The target is a DUF7831 domain-containing protein.

Target sequence: MTVIYQKFIFRSDLQANPEIKYLFGDNLVRTGYGGQAKEMRDEPNAIGVATKRTPSNRPGEFFSDDDFEANCAVIDNDLKVAFEHRRKGGILVIPADGLGTGLSELPQRAPRTNAYLVERLEELALMAPEHII

Starting binder sequence: DEDEVEVEYGYVIFPFDGKAFLIVRVNGGIKLILAPSMEEARRKIEEFEEAGLVEPLKIVSVERSPDRRTVTVEYEVDGRYNPITLSK

Computed backbone of the complex, before any changes:
Amino acid sequence: MTVIYQKFIFRSDLQANPEIKYLFGDNLVRTGYGGQAKEMRDEPNAIGVATKRTPSNRPGEFFSDDDFEANCAVIDNDLKVAFEHRRKGGILVIPADGLGTGLSELPQRAPRTNAYLVERLEELALMAPEHII
Amino acid sequence: DEDEVEVEYGYVIFPFDGKAFLIVRVNGGIKLILAPSMEEARRKIEEFEEAGLVEPLKIVSVERSPDRRTVTVEYEVDGRYNPITLSK
Repeated sequence: MTVIYQKFIFRSDLQANPEIKYLFGDNLVRTGYGGQAKEMRDEPNAIGVATKRTPSNRPGEFFSDDDFEANCAVIDNDLKVAFEHRRKGGILVIPADGLGTGLSELPQRAPRTNAYLVERLEELALMAPEHII
Repeated sequence: DEDEVEVEYGYVIFPFDGKAFLIVRVNGGIKLILAPSMEEARRKIEEFEEAGLVEPLKIVSVERSPDRRTVTVEYEVDGRYNPITLSK
């Protein structure tokens, strides 16, 4: 069972690997092609994990820990497909820089939400082999 | 010992987690294949080569972690080094 951390991810990589699922940092509106979404949005094997409210950088468009429980619920929901894929022995690609670390500024703007996300990504990476059968 | 690594123009194969991992450039993208064995990985690359699908790929390094749980492959695409780390 394999997780892959990849530094630079291109749309052609997703297209070459339709059986592999790729995570990217997304927003609640599920639109825009900034950041990681530039190369990954619209591909059938891409999994968007919300780390921001909208593609805009205006105040109020970012996640904050005022909404910690709602943020975690959305992250859990977005990651369901990734956990299922891993349980089946599927290969998952995670951007080496993590999620929400660029335009979403998640570590700075919502540190509790960021810690929750990092823990879930570590769980995906450390899943034991018996969970695959 | 799982230190056998086969690096050629356009691909690399190496043992990983009791199986074999193949990295090959096809159609402008980097195809990632987990094959049941090194022999099956070689057979798959032969299929790509016979079809004329293998494109140039420079493998810069292949490094296995001391605990042997990860392998980091660094390859070059468009003049940029791109590390990819496999974790079991």

All structures and binding effects here are model predictions, so experiments might show something different.

Step 1. Binder Lys31 hydrogen-bonds to the backbone of target Ala16. Say whether Lys31Tyr raises predicted binding over the starting design.

Result: It doesn't; it lowers it sharply. Tyrosine rests against Ala16 without the hydrogen bond, suggesting that lysine's flexible, polar side chain suits this spot better.

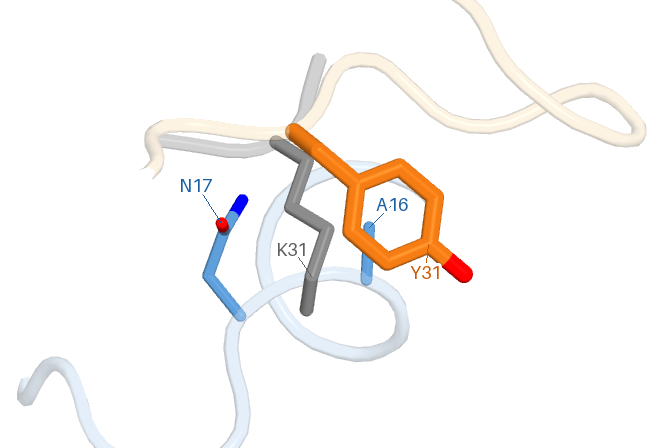
Lys31Tyr beside target Ala16 and Asn17, with the old side chain gray, the new one orange and target residues blue. Here and below, any dashes link polar atoms that lie close in one sampled model; the text follows the consensus of the predictions, so the two can differ.

Step 2. The backbone of binder Ile30 hydrogen-bonds to target Asp13 and Asn17. Is Ile30Asn predicted to improve on the current lead, still the starting design?

Result: No, they are roughly equal. The Asp13 bond goes but the Asn17 bond stays, probably because it needs no particular side chain.

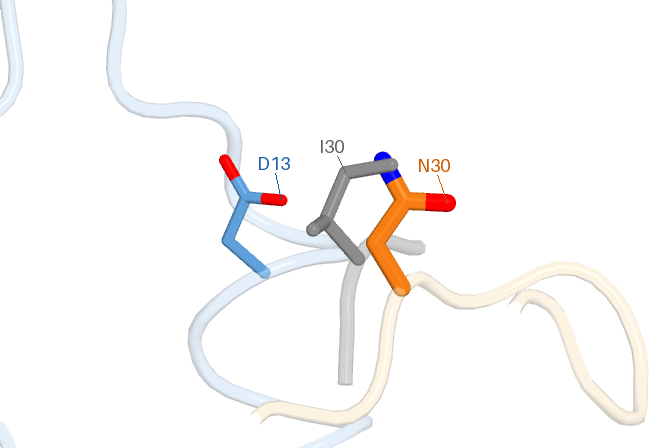
Ile30Asn beside target Asp13.

Step 3. Binder Ile84, in the strand paired with the target, lies against target Gln6. Would Ile84Pro make binding weaker or stronger?

Result: Much weaker, by prediction. Proline only grazes target Ile4 and Tyr5, and binder Pro83 loses its hold on target Lys7. A rigid ring with no backbone NH probably distorts the strand here.

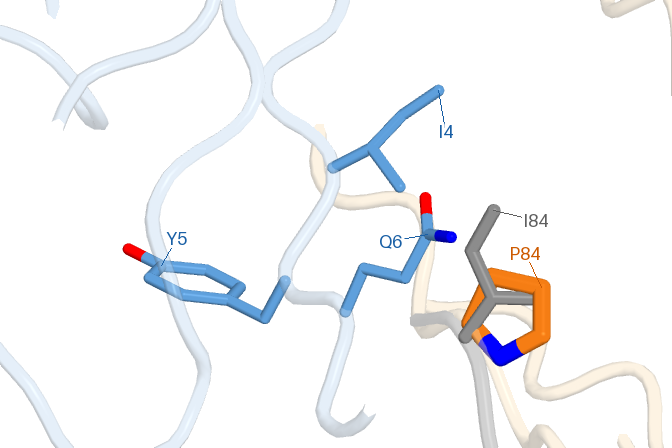
Ile84Pro near target Ile4, Tyr5 and Gln6.

Step 4. Binder Thr85 and Ser87 pair backbone to backbone with target Tyr5 and Val3, respectively. Describe how Thr85Tyr + Ser87Ile binds compared with the current lead.

Result: It is predicted to bind about as well. Both bonds persist and both new side chains meet Tyr5, while binder Leu86 leaves target Thr2. The pairing seems to matter more than added bulk.

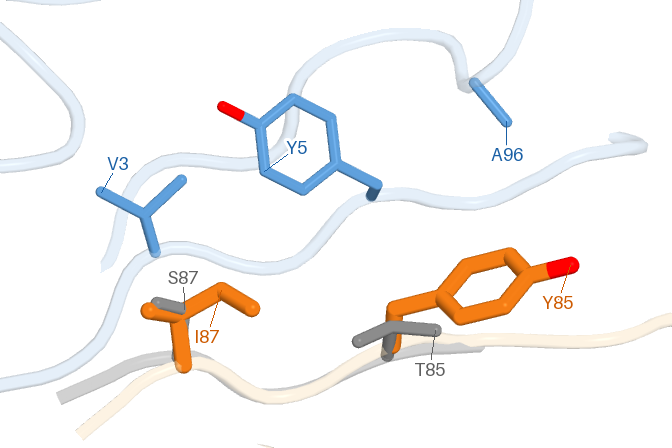
Thr85Tyr + Ser87Ile near target Val3 and Tyr5.

Step 5. Binder Asn82 touches target Phe8 and hydrogen-bonds to its backbone. Would Asn82Ile be considered an affinity-maturing change?

Result: No, predicted affinity stays flat. Binder Ile82 and Arg80 reach target Phe10, perhaps offsetting the lost contacts with target Phe8 and Lys7.

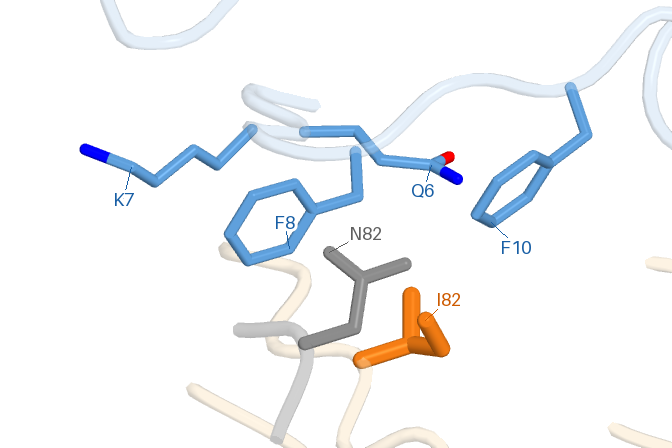
Asn82Ile near target Lys7, Phe8 and Phe10.

Step 6. Binder Leu34, in the fourth strand, only brushes target Thr2 and Ile91. Estimate whether Leu34Pro improves, impairs or maintains binding.

Result: It improves predicted binding, and this variant becomes the current lead. Proline settles against Ile91, while binder Asp17 gains contact with target Met1 and hydrogen bonds to Thr2. The compact ring may let these surfaces fit more closely.

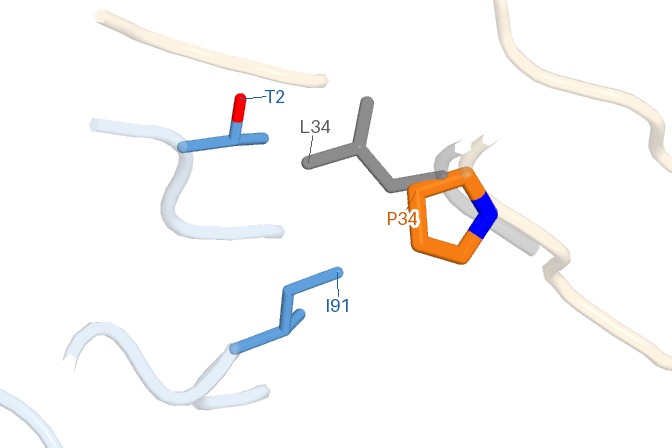
Leu34Pro near target Thr2 and Ile91.

Step 7. The backbone of binder Gly28, in a loop, hydrogen-bonds to target Ser12. Say whether Gly28Tyr raises binding.

Result: It doesn't; modelled binding is flat. Tyrosine keeps the same bond, and its ring apparently finds nothing to grip.

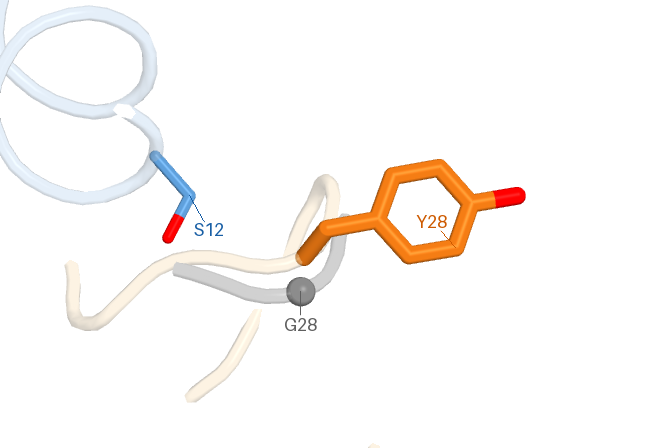
Gly28Tyr beside target Ser12.

Step 8. Binder Asp17 hydrogen-bonds to target Met1 and Thr2, binder Lys19 has no lasting target contact, and binder Leu86 touches target Thr2 and Ile4. Is Asp17Pro + Lys19Gly + Leu86Lys predicted to improve on the current lead?

Result: No, it is a large step backward. Pro17 and Gly19 make no stable target contact, while Lys86 keeps leucine's partners. Losing aspartate's bonds is a plausible cause, though the three changes cannot be separated.

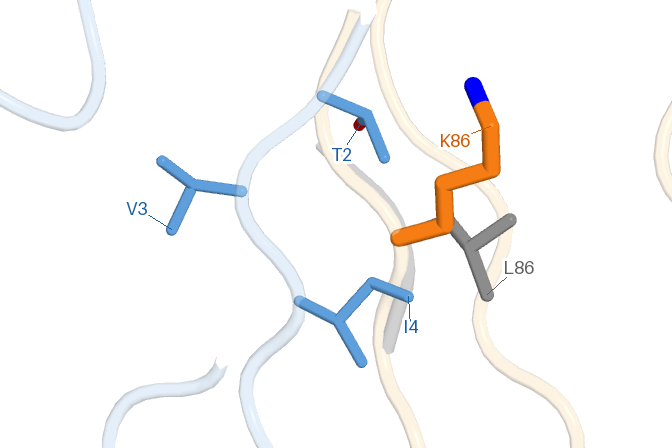
Leu86Lys near target Thr2, Val3 and Ile4.

Step 9. In the current lead, binder Ile30 bonds through its backbone to target Asn17. Would Ile30Trp make binding weaker or stronger?

Result: Probably neither; the predictions are roughly equal. Tryptophan adds packing and hydrogen bonds with target Gln6 and Asp13, but binder Asp17 loses contacts with target Met1 and Thr2, possibly cancelling the gain.

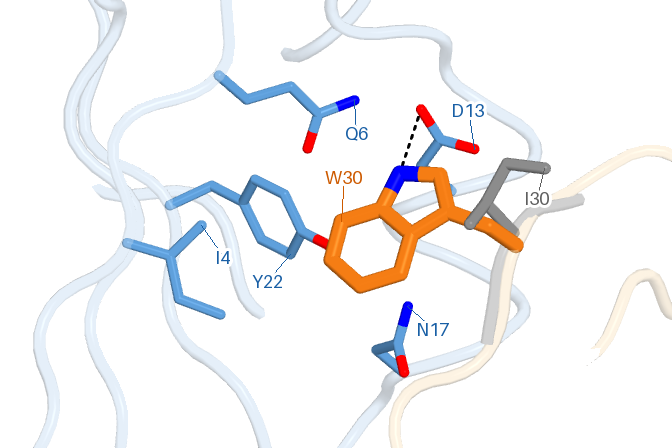
Ile30Trp near target Gln6, Asp13 and Asn17.

Step 10. Binder Phe21 touches target Thr2, binder Pro34 touches target Ile91, and binder Arg69 skims target Leu126. Describe how Phe21Thr + Pro34Trp + Arg69Trp binds compared with the current lead.

Result: It is predicted to bind far more weakly. Thr21 reaches Thr2 and Ile91, but Trp34 hardly meets Ile91, Trp69 has no steady partner, and binder Asp17 loses contacts. Replacing the helpful proline probably contributes.

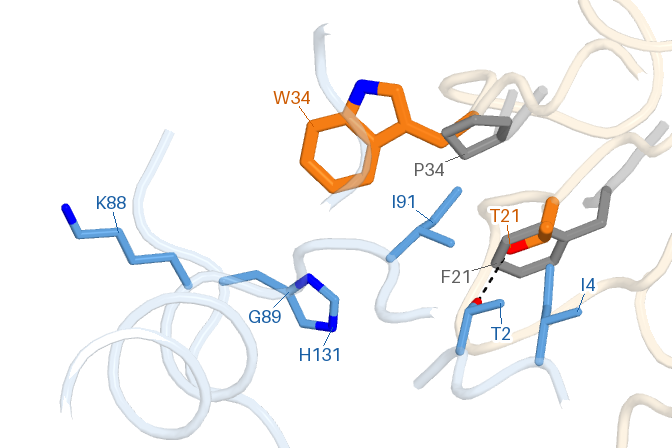
Phe21Thr + Pro34Trp near target Thr2, Ile4 and Ile91, with the old binder overlaid on the new pose.

Step 11. Binder Gly29 lightly touches target Ser12 and Ala16, and binder Thr85 pairs with the backbone of target Tyr5. Would Gly29Tyr + Thr85Leu mature affinity?

Result: No, it erodes predicted affinity. Tyr29 lies against both helix residues, and Leu85 keeps the pairing while leaning on Tyr5. These added contacts do not explain the decline.

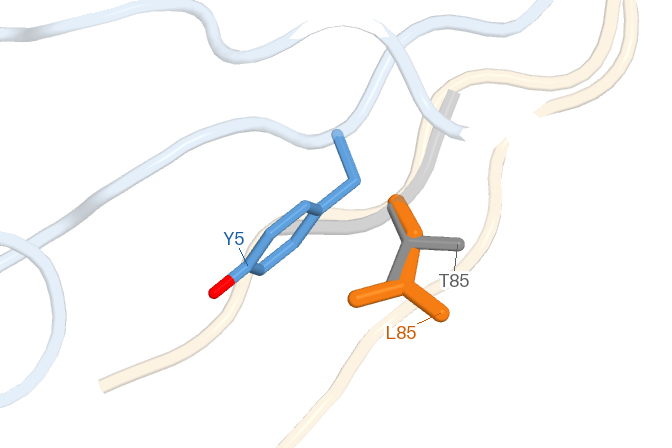
Thr85Leu beside target Tyr5.

Step 12. Binder Asp17 hydrogen-bonds to target Met1 and Thr2, and binder Asn82 to target Phe8. Estimate whether Asp17Pro + Asn82Leu improves, impairs or maintains binding.

Result: It greatly impairs computed binding. Pro17 disengages, while Leu82 touches target Phe8 and Phe10 without a hydrogen bond. Since isoleucine was tolerated at binder position 82, suspicion falls on Asp17Pro.

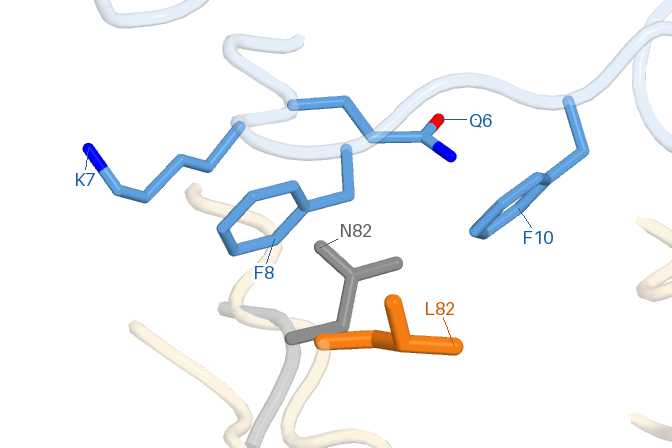
Asn82Leu near target Phe8 and Phe10.

Step 13. Binder Pro83 touches and pairs with target Lys7, and binder Ile84 rests on target Gln6. Say whether Pro83Glu + Ile84Val raises binding.

Result: It does in the model, and both changes enter the current lead. Glu83 keeps the Lys7 contacts, and Val84 touches target Ile4 as well as Gln6. Binder Phe21 gains target Ile4 and Ile91, although binder Asp17 loses contacts. Removing proline may relax the strand, and glutamate may suit the nearby positive charge, but neither change is tested alone.

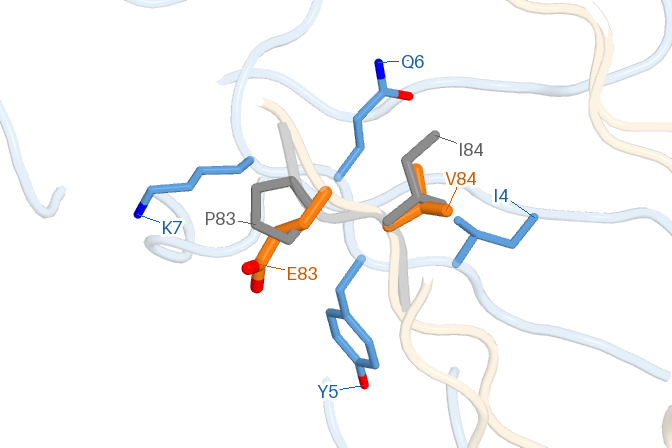
Pro83Glu + Ile84Val near target Ile4, Gln6 and Lys7.

Step 14. Binder Leu32 nestles against target Ile4 and Ile20, its backbone bonded to target Asn17. Is Leu32Arg predicted to improve on the current lead?

Result: No, it is a step backward. Arginine keeps the backbone bond, hydrogen-bonds to target Gln6 and Tyr22, and forms a salt bridge with target Asp13. These apparently cannot repay the loss of nonpolar packing and neighbouring backbone bonds.

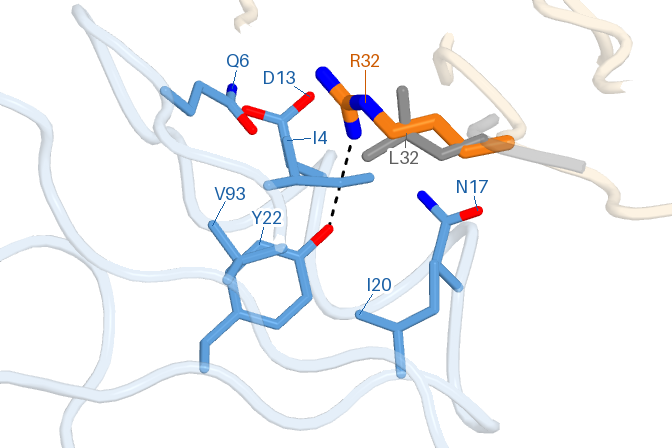
Leu32Arg among target Ile4, Gln6, Asp13, Ile20 and Tyr22.

Step 15. Binder Phe21 now touches target Ile4 and Ile91, and binder Ser87 pairs with target Val3. Would Phe21Leu + Ser87Ile make binding weaker or stronger?

Result: Weaker, by prediction. Leu21 loses steady target contact, while Ile87 keeps its pairing and adds target Thr2 and Tyr5. Ser87Ile was tolerated in an earlier pair, so the missing aromatic ring is the likelier cause.

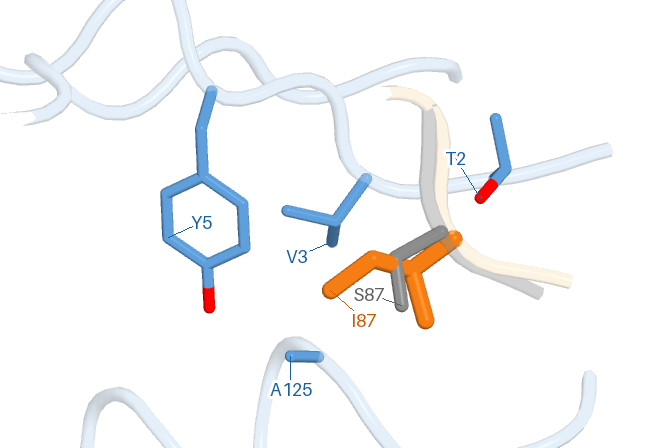
Ser87Ile near target Thr2, Val3 and Tyr5.

Step 16. Binder Asp17 bonds to the backbone of target Met1, a residue that binder Lys88 grazes. The backbone of binder Ile30 bonds to target Asp13 and Asn17. Describe how Asp17Leu + Ile30Gln + Lys88Trp binds compared with the current lead.

Result: It is expected to bind far more weakly. Gln30 adds a hydrogen bond to target Gln6, but Leu17 and Trp88 only brush the target's N-terminus. Losing aspartate's polar anchor is again a plausible explanation.

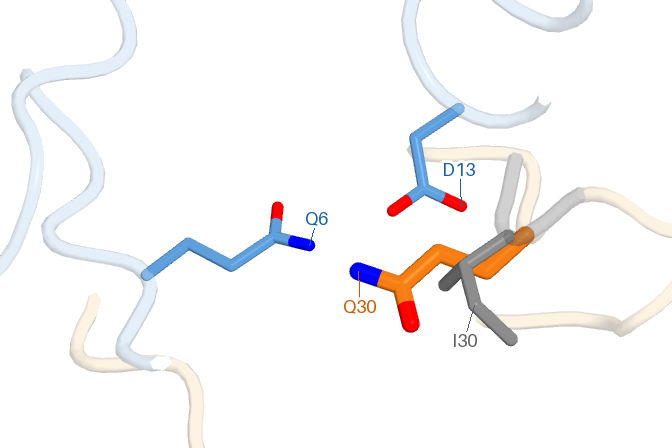
Ile30Gln near target Gln6 and Asp13.

Step 17. Binder Leu32 contacts target Ile4, Asn17 and Ile20, binder Glu83 pairs with target Lys7, and binder Val84 touches target Ile4 and Gln6. Would Leu32Ile + Glu83Ser + Val84Ile mature affinity?

Result: Yes, it matures predicted affinity, and all three changes enter the current lead. Ile32 keeps Ile4 and Asn17, Ser83 keeps the pairing, and Ile84 keeps Gln6. Binder Asp17 regains its bonds to target Thr2, which may help, though no single change can be credited. Glutamate's charge appears dispensable.

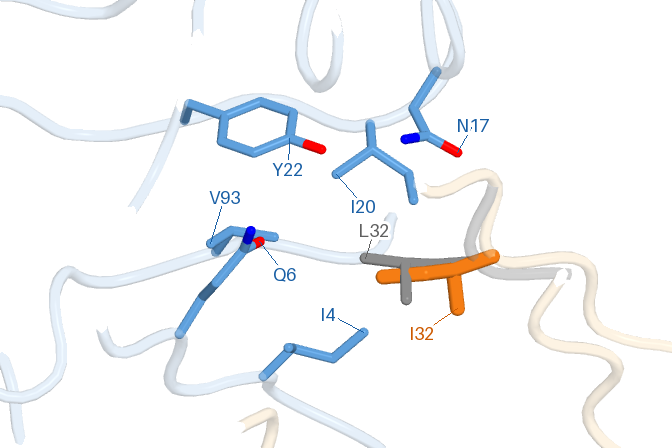
Leu32Ile near target Ile4, Asn17 and Ile20.

Step 18. Binder Phe21 touches target Thr2, binder Lys31 touches and hydrogen-bonds to target Ala16, and binder Lys88 skims target Met1. Estimate whether Phe21Ile + Lys31Arg + Lys88Arg improves, impairs or maintains binding.

Result: It impairs predicted binding. Ile21 and Arg88 have no lasting target contact, and Arg31 merely grazes target Ala16 and Asn17. Losing the ring and the lysine's bond may both matter.

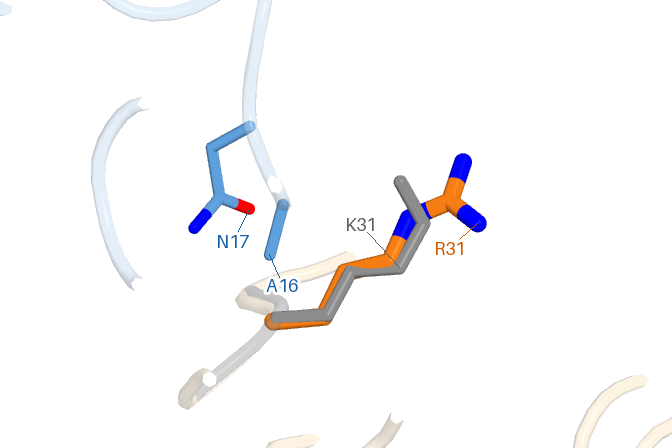
Lys31Arg beside target Ala16 and Asn17.

The best design comes from step 17. It differs from the start by Leu32Ile + Leu34Pro + Pro83Ser and is predicted to bind far better, with a confidently modelled interface.

Final binder sequence: DEDEVEVEYGYVIFPFDGKAFLIVRVNGGIKIIPAPSMEEARRKIEEFEEAGLVEPLKIVSVERSPDRRTVTVEYEVDGRYNSITLSK

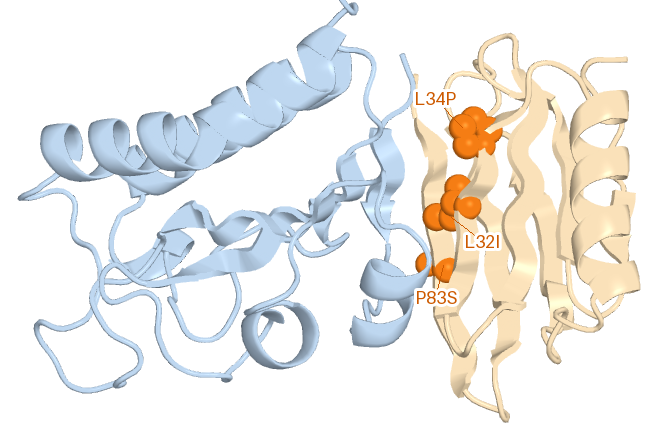
The final complex, with the target pale blue, the binder pale orange and side chains that differ from the start as orange spheres.

The predictions favor a binder strand whose positions 83, 85 and 87 pair with the backbone of target Lys7, Tyr5 and Val3. The better designs have serine or glutamate at 83 and isoleucine or valine at 84. Elsewhere on the binder, the predictions favor a branched nonpolar residue at 32 against target Ile4, proline at 34 against target Ile91, and lysine at 31 bonded to target Ala16. Binder Asp17 and Phe21, near the target's N-terminus, also look worth keeping, though that evidence comes only from combined changes.

Binder positions 28, 30 and 82 accept the single changes tried, without predicted benefit. The changes to avoid are proline at 84, arginine at 32, tyrosine at 31 and, probably, any that give up the hydrogen bonds of Asp17. Extra contacts alone do not ensure better predicted binding.